# Nanobody substitutions against a TetR family regulator

The target is a TetR family transcriptional regulator from Pseudomonadota, possibly a single domain of the full protein. The site is mostly helical, with a few loop residues, and mixes charged, polar and hydrophobic side chains.

Target sequence: MELIRYLSDCFFTEQQLLAVSGIDAEELAALQRRSMMPRASYRLRLDVSCDSFFGQHEEHKEMAYYARGYASWIGLLQSLHGDAAAFRVFAERYRARLTQLKAAGLCTDNPKLGAGLDEHLREEWRHFLEGTYGICTKTGLPEEIASKELATLIIRDIIGKPVEQALSTRDRICLTLAVDLLDTASGQFAPHEKERSSRHLLIDEVRKNYQL

Starting nanobody (VHH): QVQLQESGGGLVQAGGSLRLSCAASGGNLNLMISAWFRQAPGKAREFAAGILAIVNYTDYEDSVKGRFTISRDNAKNTMYLQMNSLKPEDTAVYYCAATDNWFLFDFRRPSFYDYWGKGTQVTVSS

This is the structural model for those sequences.
Amino acid sequence: MELIRYLSDCFFTEQQLLAVSGIDAEELAALQRRSMMPRASYRLRLDVSCDSFFGQHEEHKEMAYYARGYASWIGLLQSLHGDAAAFRVFAERYRARLTQLKAAGLCTDNPKLGAGLDEHLREEWRHFLEGTYGICTKTGLPEEIASKELATLIIRDIIGKPVEQALSTRDRICLTLAVDLLDTASGQFAPHEKERSSRHLLIDEVRKNYQL
Amino acid sequence: QVQLQESGGGLVQAGGSLRLSCAASGGNLNLMISAWFRQAPGKAREFAAGILAIVNYTDYEDSVKGRFTISRDNAKNTMYLQMNSLKPEDTAVYYCAATDNWFLFDFRRPSFYDYWGKGTQVTVSS
Repeated sequence: MELIRYLSDCFFTEQQLLAVSGIDAEELAALQRRSMMPRASYRLRLDVSCDSFFGQHEEHKEMAYYARGYASWIGLLQSLHGDAAAFRVFAERYRARLTQLKAAGLCTDNPKLGAGLDEHLREEWRHFLEGTYGICTKTGLPEEIASKELATLIIRDIIGKPVEQALSTRDRICLTLAVDLLDTASGQFAPHEKERSSRHLLIDEVRKNYQL
Repeated sequence: QVQLQESGGGLVQAGGSLRLSCAASGGNLNLMISAWFRQAPGKAREFAAGILAIVNYTDYEDSVKGRFTISRDNAKNTMYLQMNSLKPEDTAVYYCAATDNWFLFDFRRPSFYDYWGKGTQVTVSS
């Protein structure tokens, strides 16, 4: 059961999230209905058929799994007033991370993170609320989301150059930094997701193809 | 805007081969995630093959694996689907699709793709 082992190692079950966060299931559901809190990143429906001395037994269980960073997000939400405040904090943390990464020499001219950033943040917020970033980022939090997006754009810019041009020393250094950032910000992905994942395609394959 | 145009469909006997082409304008397929989908009469549109050429990645639906080969030609900005050992169950309208959104690599889901061709009919007679 490789999937269940992965989820147990890297995620909270809903029960664990509630316990760590100090809220109950109705409070969690209310935050989700108000578009302030992500939904679960994984839901399992387990059907167990057992055959033993006592005959056959069947049981069914549903389990929801959340990024462990969502405990921190719930903690933040408890201090906020109004439903719109959650998106505002998400956007502020995302922008702050982009600024921090730019100061460290990691930036892009892609309009998505420039003139188009306001529209892009609304799209990122939608993905965040769907729980998607619990799958593909290490924490599910705005900082890792921003890091992942910036790293992806930098990688695309560099590897999208014509193949007959050798990478300059500068581009090789920038590519290495962007791939390392993506690695740090990214989740591990479930075993059945790995081959198609950004981890495989933009970290593992890029390191292999460019000898990083 | 990215525009996609399929060609190469037609009628072929079982066991035969066809090569589909998808020419792109207004975008660079090398930087795009692209795929072939197919839709048999009365069925949902299903994934056949996908490619992210810049990292040399291809993916195939199990029923076509080993028979179909997806590829691209950067100079012509064209994606290809080489279909060999065709079977009557391969009869469908074949669509090319592409996106420049590297958000999540959900190659197999139609809703992932922003740009679609009009489709080309492939008919495999028994």

Residues are numbered sequentially along each chain, not by an antibody scheme. All structures and effects described here come from computation, and none has been checked in the lab. Each design is compared with the baseline, the best design so far, which is initially the starting nanobody.

## D59E

D59E, in CDR2, leaves predicted affinity about the same. The aspartate only grazes target R196, whereas the longer glutamate forms a salt bridge with it. Binder F107 meanwhile loses its contact with target L201, which may offset the gain. D59 stays.

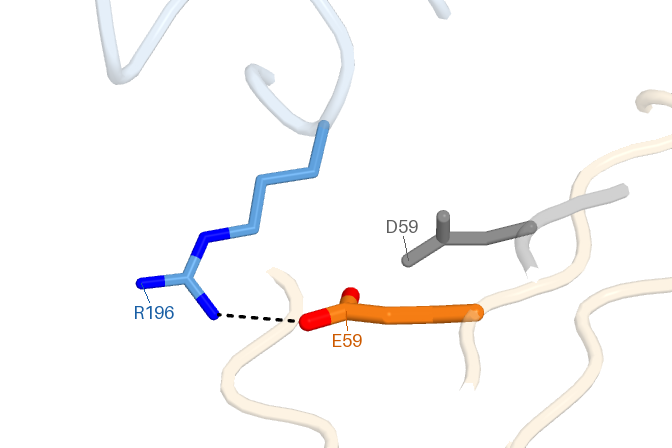
D59E beside target R196, with the old side chain in gray, the new one in orange and the target in blue. In every panel, a dashed line is a polar contact in that particular model; some don't hold up in repeat predictions, and the text doesn't count them.

## D100L/F103H

With D100L/F103H in CDR3, the nanobody is predicted to bind worse. In the baseline, D100 has a backbone hydrogen bond to target R156, and F103 lies against target H127, T132 and Y133. The variant cannot be placed reliably on the target, so contacts cannot explain the result. Neither substitution is kept.

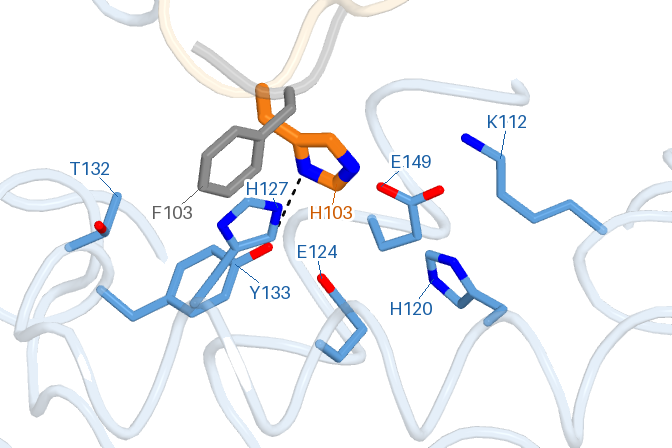
F103H among target residues including E124, H127, T132 and Y133.

## F103Q/F105I

The CDR3 pair F103Q/F105I gives a far better predicted binder and becomes the baseline. Q103 trades the phenyl ring's packing for hydrogen bonds to target E124 and Y133. I105 keeps the hydrophobic contacts with target L201 and L202 but gives up S197 and S198, and binder V55 loosens from target L201. Glutamine plausibly suits its polar surroundings better, although the gain cannot be assigned to either substitution alone.

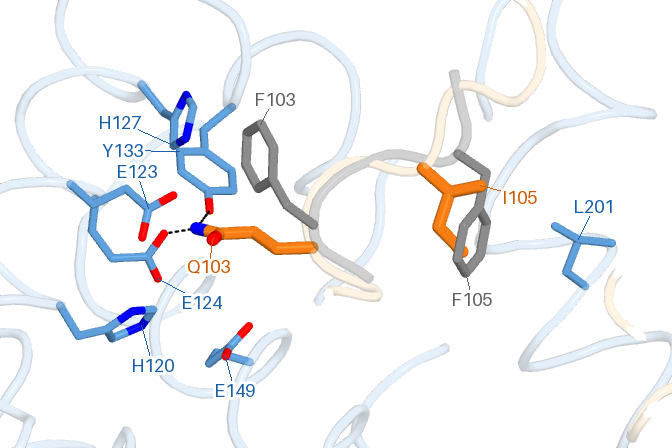
F103Q/F105I with nearby target residues, including E124, Y133, E149 and L201.

## F107M

Predicted affinity is essentially unchanged by F107M in CDR3. The ring rests on target L201, which methionine hardly reaches. Elsewhere, binder V55 gains contact with target E205 and binder N56 hydrogen-bonds to target N209, perhaps in compensation. The baseline keeps F107.

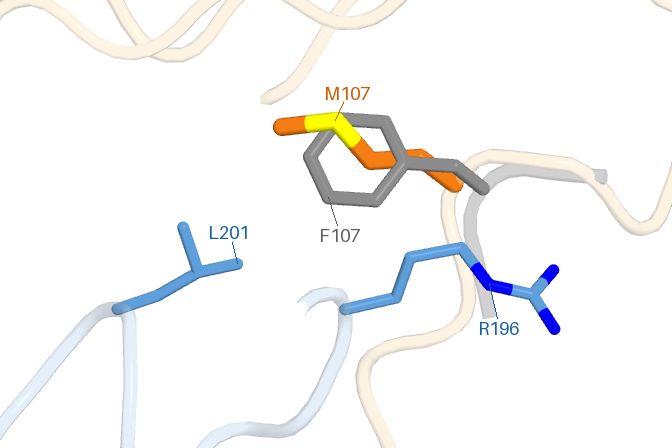
F107M near target R196 and L201.

## V55N

V55N, in CDR2, lowers predicted affinity sharply and is dropped. Valine sits loosely among target I159, L201, E205, V206 and N209. Asparagine gains a backbone hydrogen bond to N209, while binder L31 loses contact with target G160. An amide may be costly to desolvate in this partly hydrophobic spot.

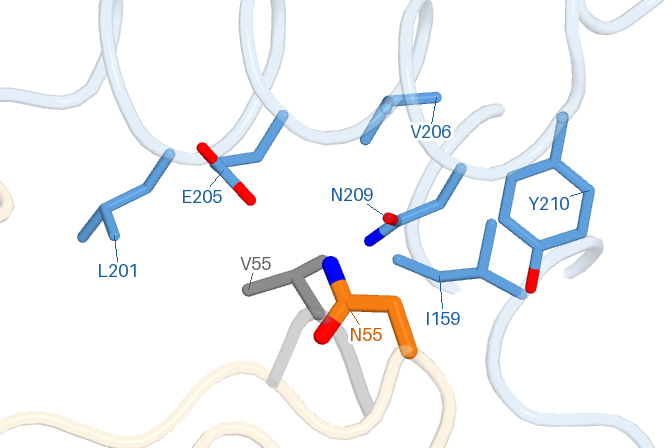
V55N surrounded by target I159, L201, E205, V206, N209 and Y210.

## L104Q/R108K

The design carrying L104Q/R108K in CDR3 is expected to be a much weaker binder and is set aside. L104 contacts target H127, T132 and Y133, of which glutamine retains only T132. K108, like the arginine it replaces, puts a positive charge near target R196. Lost packing at 104 is a plausible cause, but the two effects are not separated.

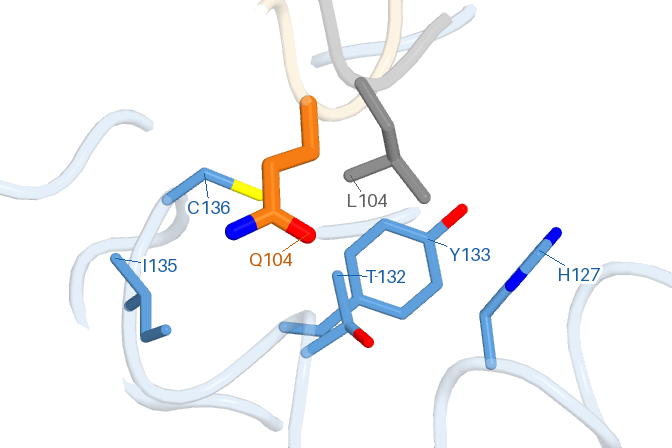
L104Q beside target H127, T132, Y133, I135 and C136.

## D106N

Predicted affinity increases with D106N in CDR3, and the substitution joins the baseline. Neither side chain makes a lasting contact with the target. The change removes a negative charge while preserving size, but the contacts do not explain the gain.

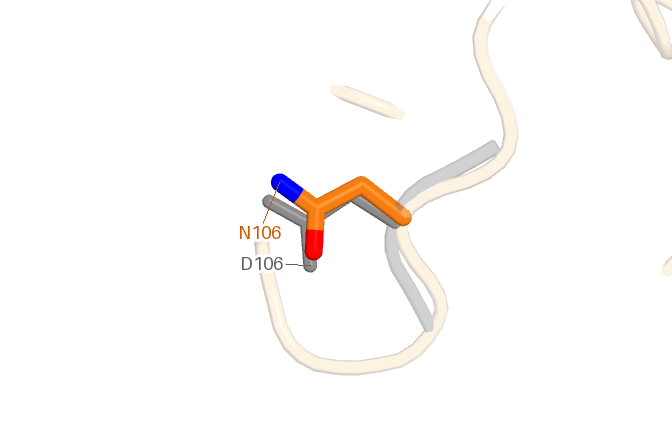
D106N, with no target residue near enough to be shown.

## Y57G/F107Q

Y57G/F107Q, spanning CDR2 and CDR3, makes a poorer predicted binder and is not carried forward. Y57 lies across target E195, R196, H200 and L201, and glycine keeps none of these contacts. Q107 only brushes target L201, where F107 was seated. New contacts elsewhere, including a hydrogen bond from binder N30 to the target G160 backbone, apparently do not make up for removing both rings.

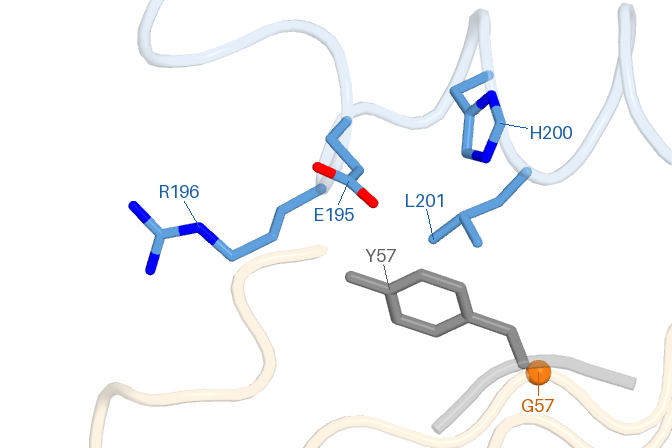
Y57G facing target E195, R196, H200 and L201.

## W102L

With W102L in CDR3, the nanobody is predicted to bind better, and this becomes the baseline. Tryptophan touches target R156, I159 and L202, while leucine touches only R156. However, binder L31 and I54 now also reach R156, and binder Q103 gains a hydrogen bond to the target E149 backbone. The smaller side chain may let the loops settle closer.

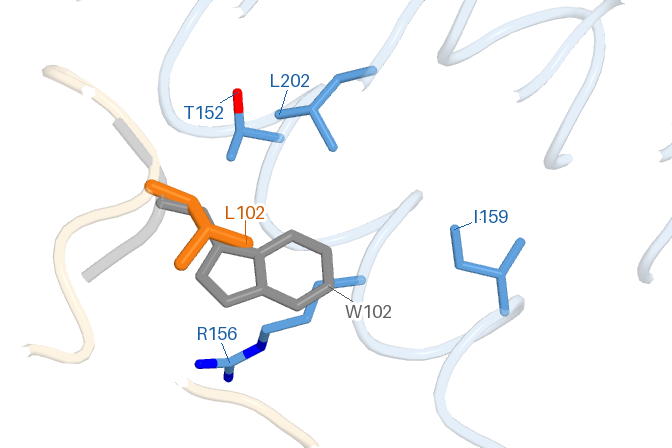
W102L with target T152, R156, I159 and L202.

## L102Q

L102Q, at the same position, gives a much lower predicted affinity, so leucine stays. Both side chains lie against target R156, and the contacts alone do not explain the difference. Leucine may be the better match for the aliphatic part of that arginine.

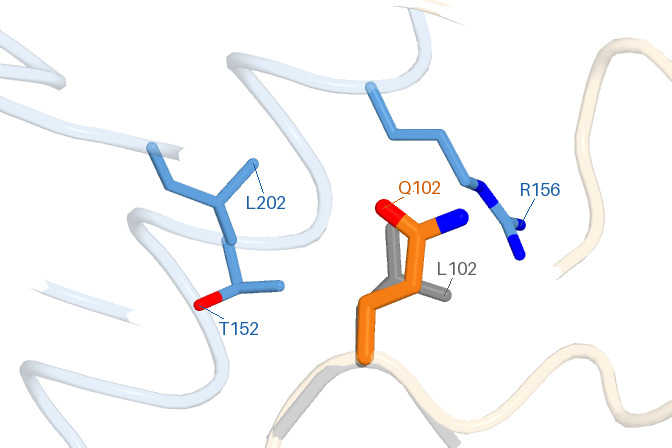
L102Q next to target T152, R156 and L202.

## R108W

Predicted affinity decreases with R108W in CDR3. Tryptophan maintains contact with target R196 and removes the pairing of positive charges, but binder I105 loses its contact with target L202. The bulky ring may disturb the loop enough to outweigh any electrostatic relief. R108 is retained.

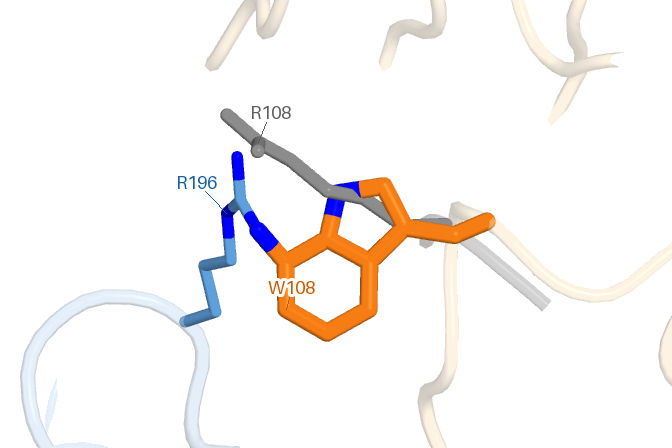
R108W alongside target R196.

## Q103L

Q103L, in CDR3, yields a far poorer predicted binder and is discarded. Glutamine hydrogen-bonds to target E124 and Y133 and to the backbone of target I145 and E149. Leucine still fits against target Y133, K148 and E149 but makes no hydrogen bonds, suggesting that filling this space is not enough.

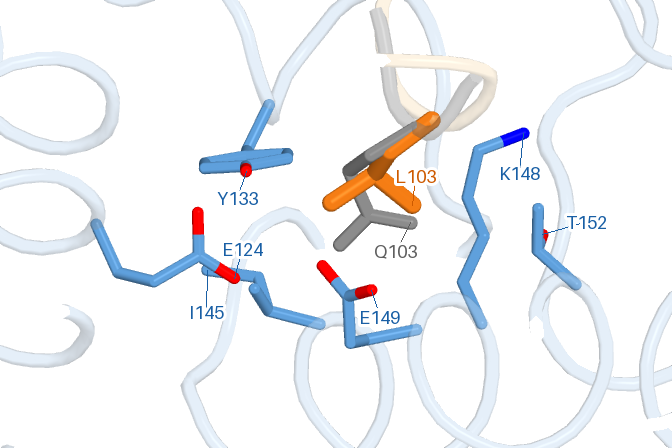
Q103L amid target E124, Y133, I145, K148, E149 and T152.

## L31N/Q103H

L31N/Q103H, in CDR1 and CDR3, is predicted to bind far worse, and the baseline stands. L31 rests on target R156 and G160, which asparagine scarcely touches, and binder I54 also loses R156. H103 hydrogen-bonds to target E124, Y133 and E149 but lacks glutamine's bonds to the target backbone. Either substitution, or both, could be responsible.

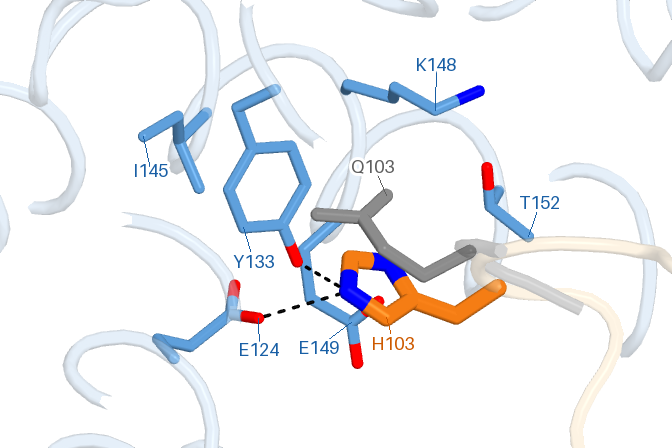
Q103H with target E124, Y133, I145, K148, E149 and T152.

## L104V

The CDR3 substitution L104V is predicted to bind about as well as the baseline. Valine preserves the contacts with target H127, T132 and Y133 but not C136, and binder I105 loses target L202. A smaller hydrophobic residue seems adequate here, though the baseline keeps leucine.

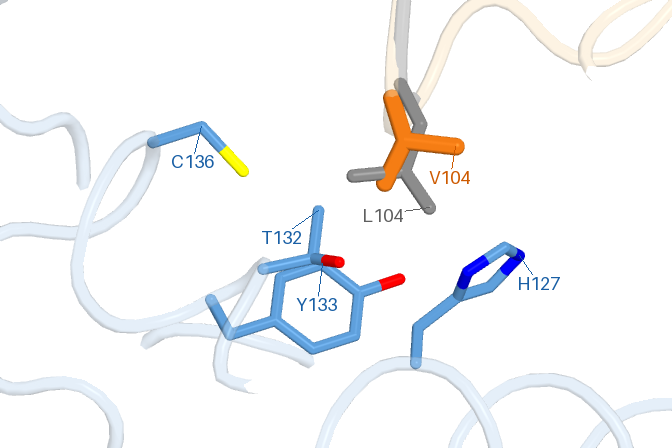
L104V near target H127, T132, Y133 and C136.

## Q103R

Predicted affinity is lower with Q103R in CDR3, so glutamine remains. Arginine forms salt bridges with target E123, E124 and E149 and keeps a hydrogen bond to Y133. It also approaches the positively charged target K112 and gives up the backbone hydrogen bonds, costs that may exceed the value of the new ion pairs.

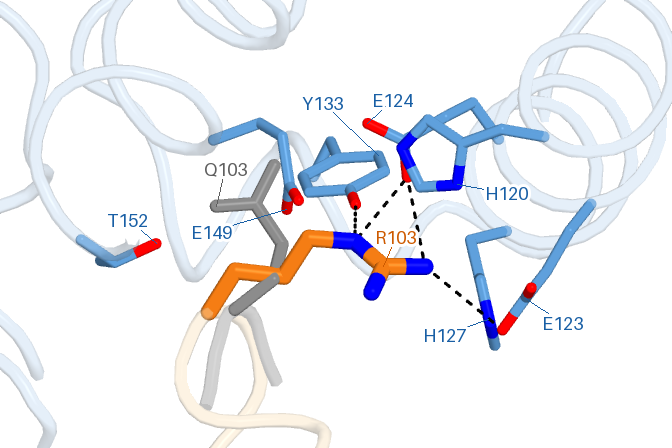
Q103R among target residues including E123, E124, Y133 and E149.

## L104K

With L104K in CDR3, the design is expected to be a weaker binder and is not adopted. Lysine still contacts target H127, T132 and Y133 and adds a hydrogen bond to H127, but it loses C136. Neighboring binder Q103 also loses its hydrogen bonds to target E124 and the E149 backbone, so the charge may unsettle that network.

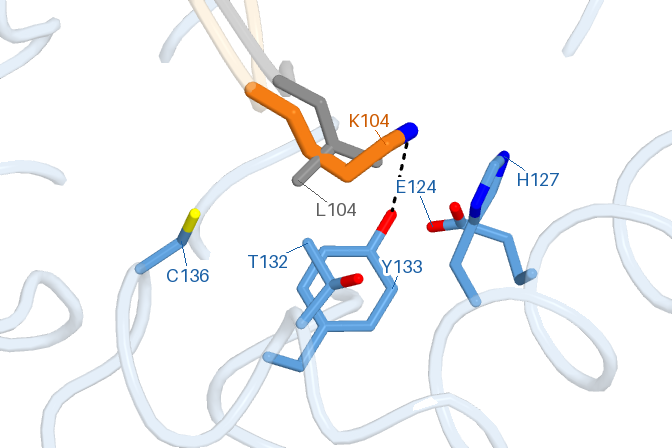
L104K beside target E124, H127, T132, Y133 and C136.

## W102L/F103Q/F105I/D106N

The best design overall carries W102L/F103Q/F105I/D106N, all in CDR3. Its predicted affinity is far higher than that of the starting nanobody, and its interface is modelled with confidence.

Final sequence: QVQLQESGGGLVQAGGSLRLSCAASGGNLNLMISAWFRQAPGKAREFAAGILAIVNYTDYEDSVKGRFTISRDNAKNTMYLQMNSLKPEDTAVYYCAATDNLQLINFRRPSFYDYWGKGTQVTVSS

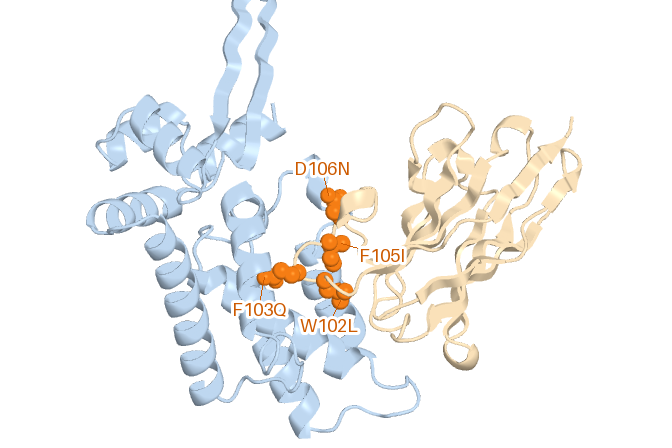
The whole final complex, with the target in pale blue, the nanobody in pale orange and the substituted side chains as orange spheres.

## What this target wants from a binder

The predictions favor a CDR3 with a polar anchor between aliphatic residues. At binder position 103 they prefer glutamine, which hydrogen-bonds to target E124, Y133 and the nearby helix backbone; leucine and arginine both fall short. Position 102 does best with leucine against target R156, and position 104 accepts leucine or valine against target H127, T132 and Y133. Binder I105 covers target L201 and L202, though its own contribution is not isolated. Asparagine is favored over aspartate at 106 despite having no steady contact.

Around this core, the predictions favor keeping binder V55 hydrophobic. Paired substitutions suggest, less firmly, keeping binder L31 against target R156 and G160, and binder Y57 against target E195 and L201. Binder position 107 tolerates methionine, and position 59 takes either acidic residue.

The changes to avoid are amides at binder positions 55 and 102, lysine and possibly glutamine at 104, and tryptophan at 102 or 108. An added salt bridge or hydrogen bond does not by itself raise predicted affinity, particularly when existing packing or the Q103 network is lost in exchange.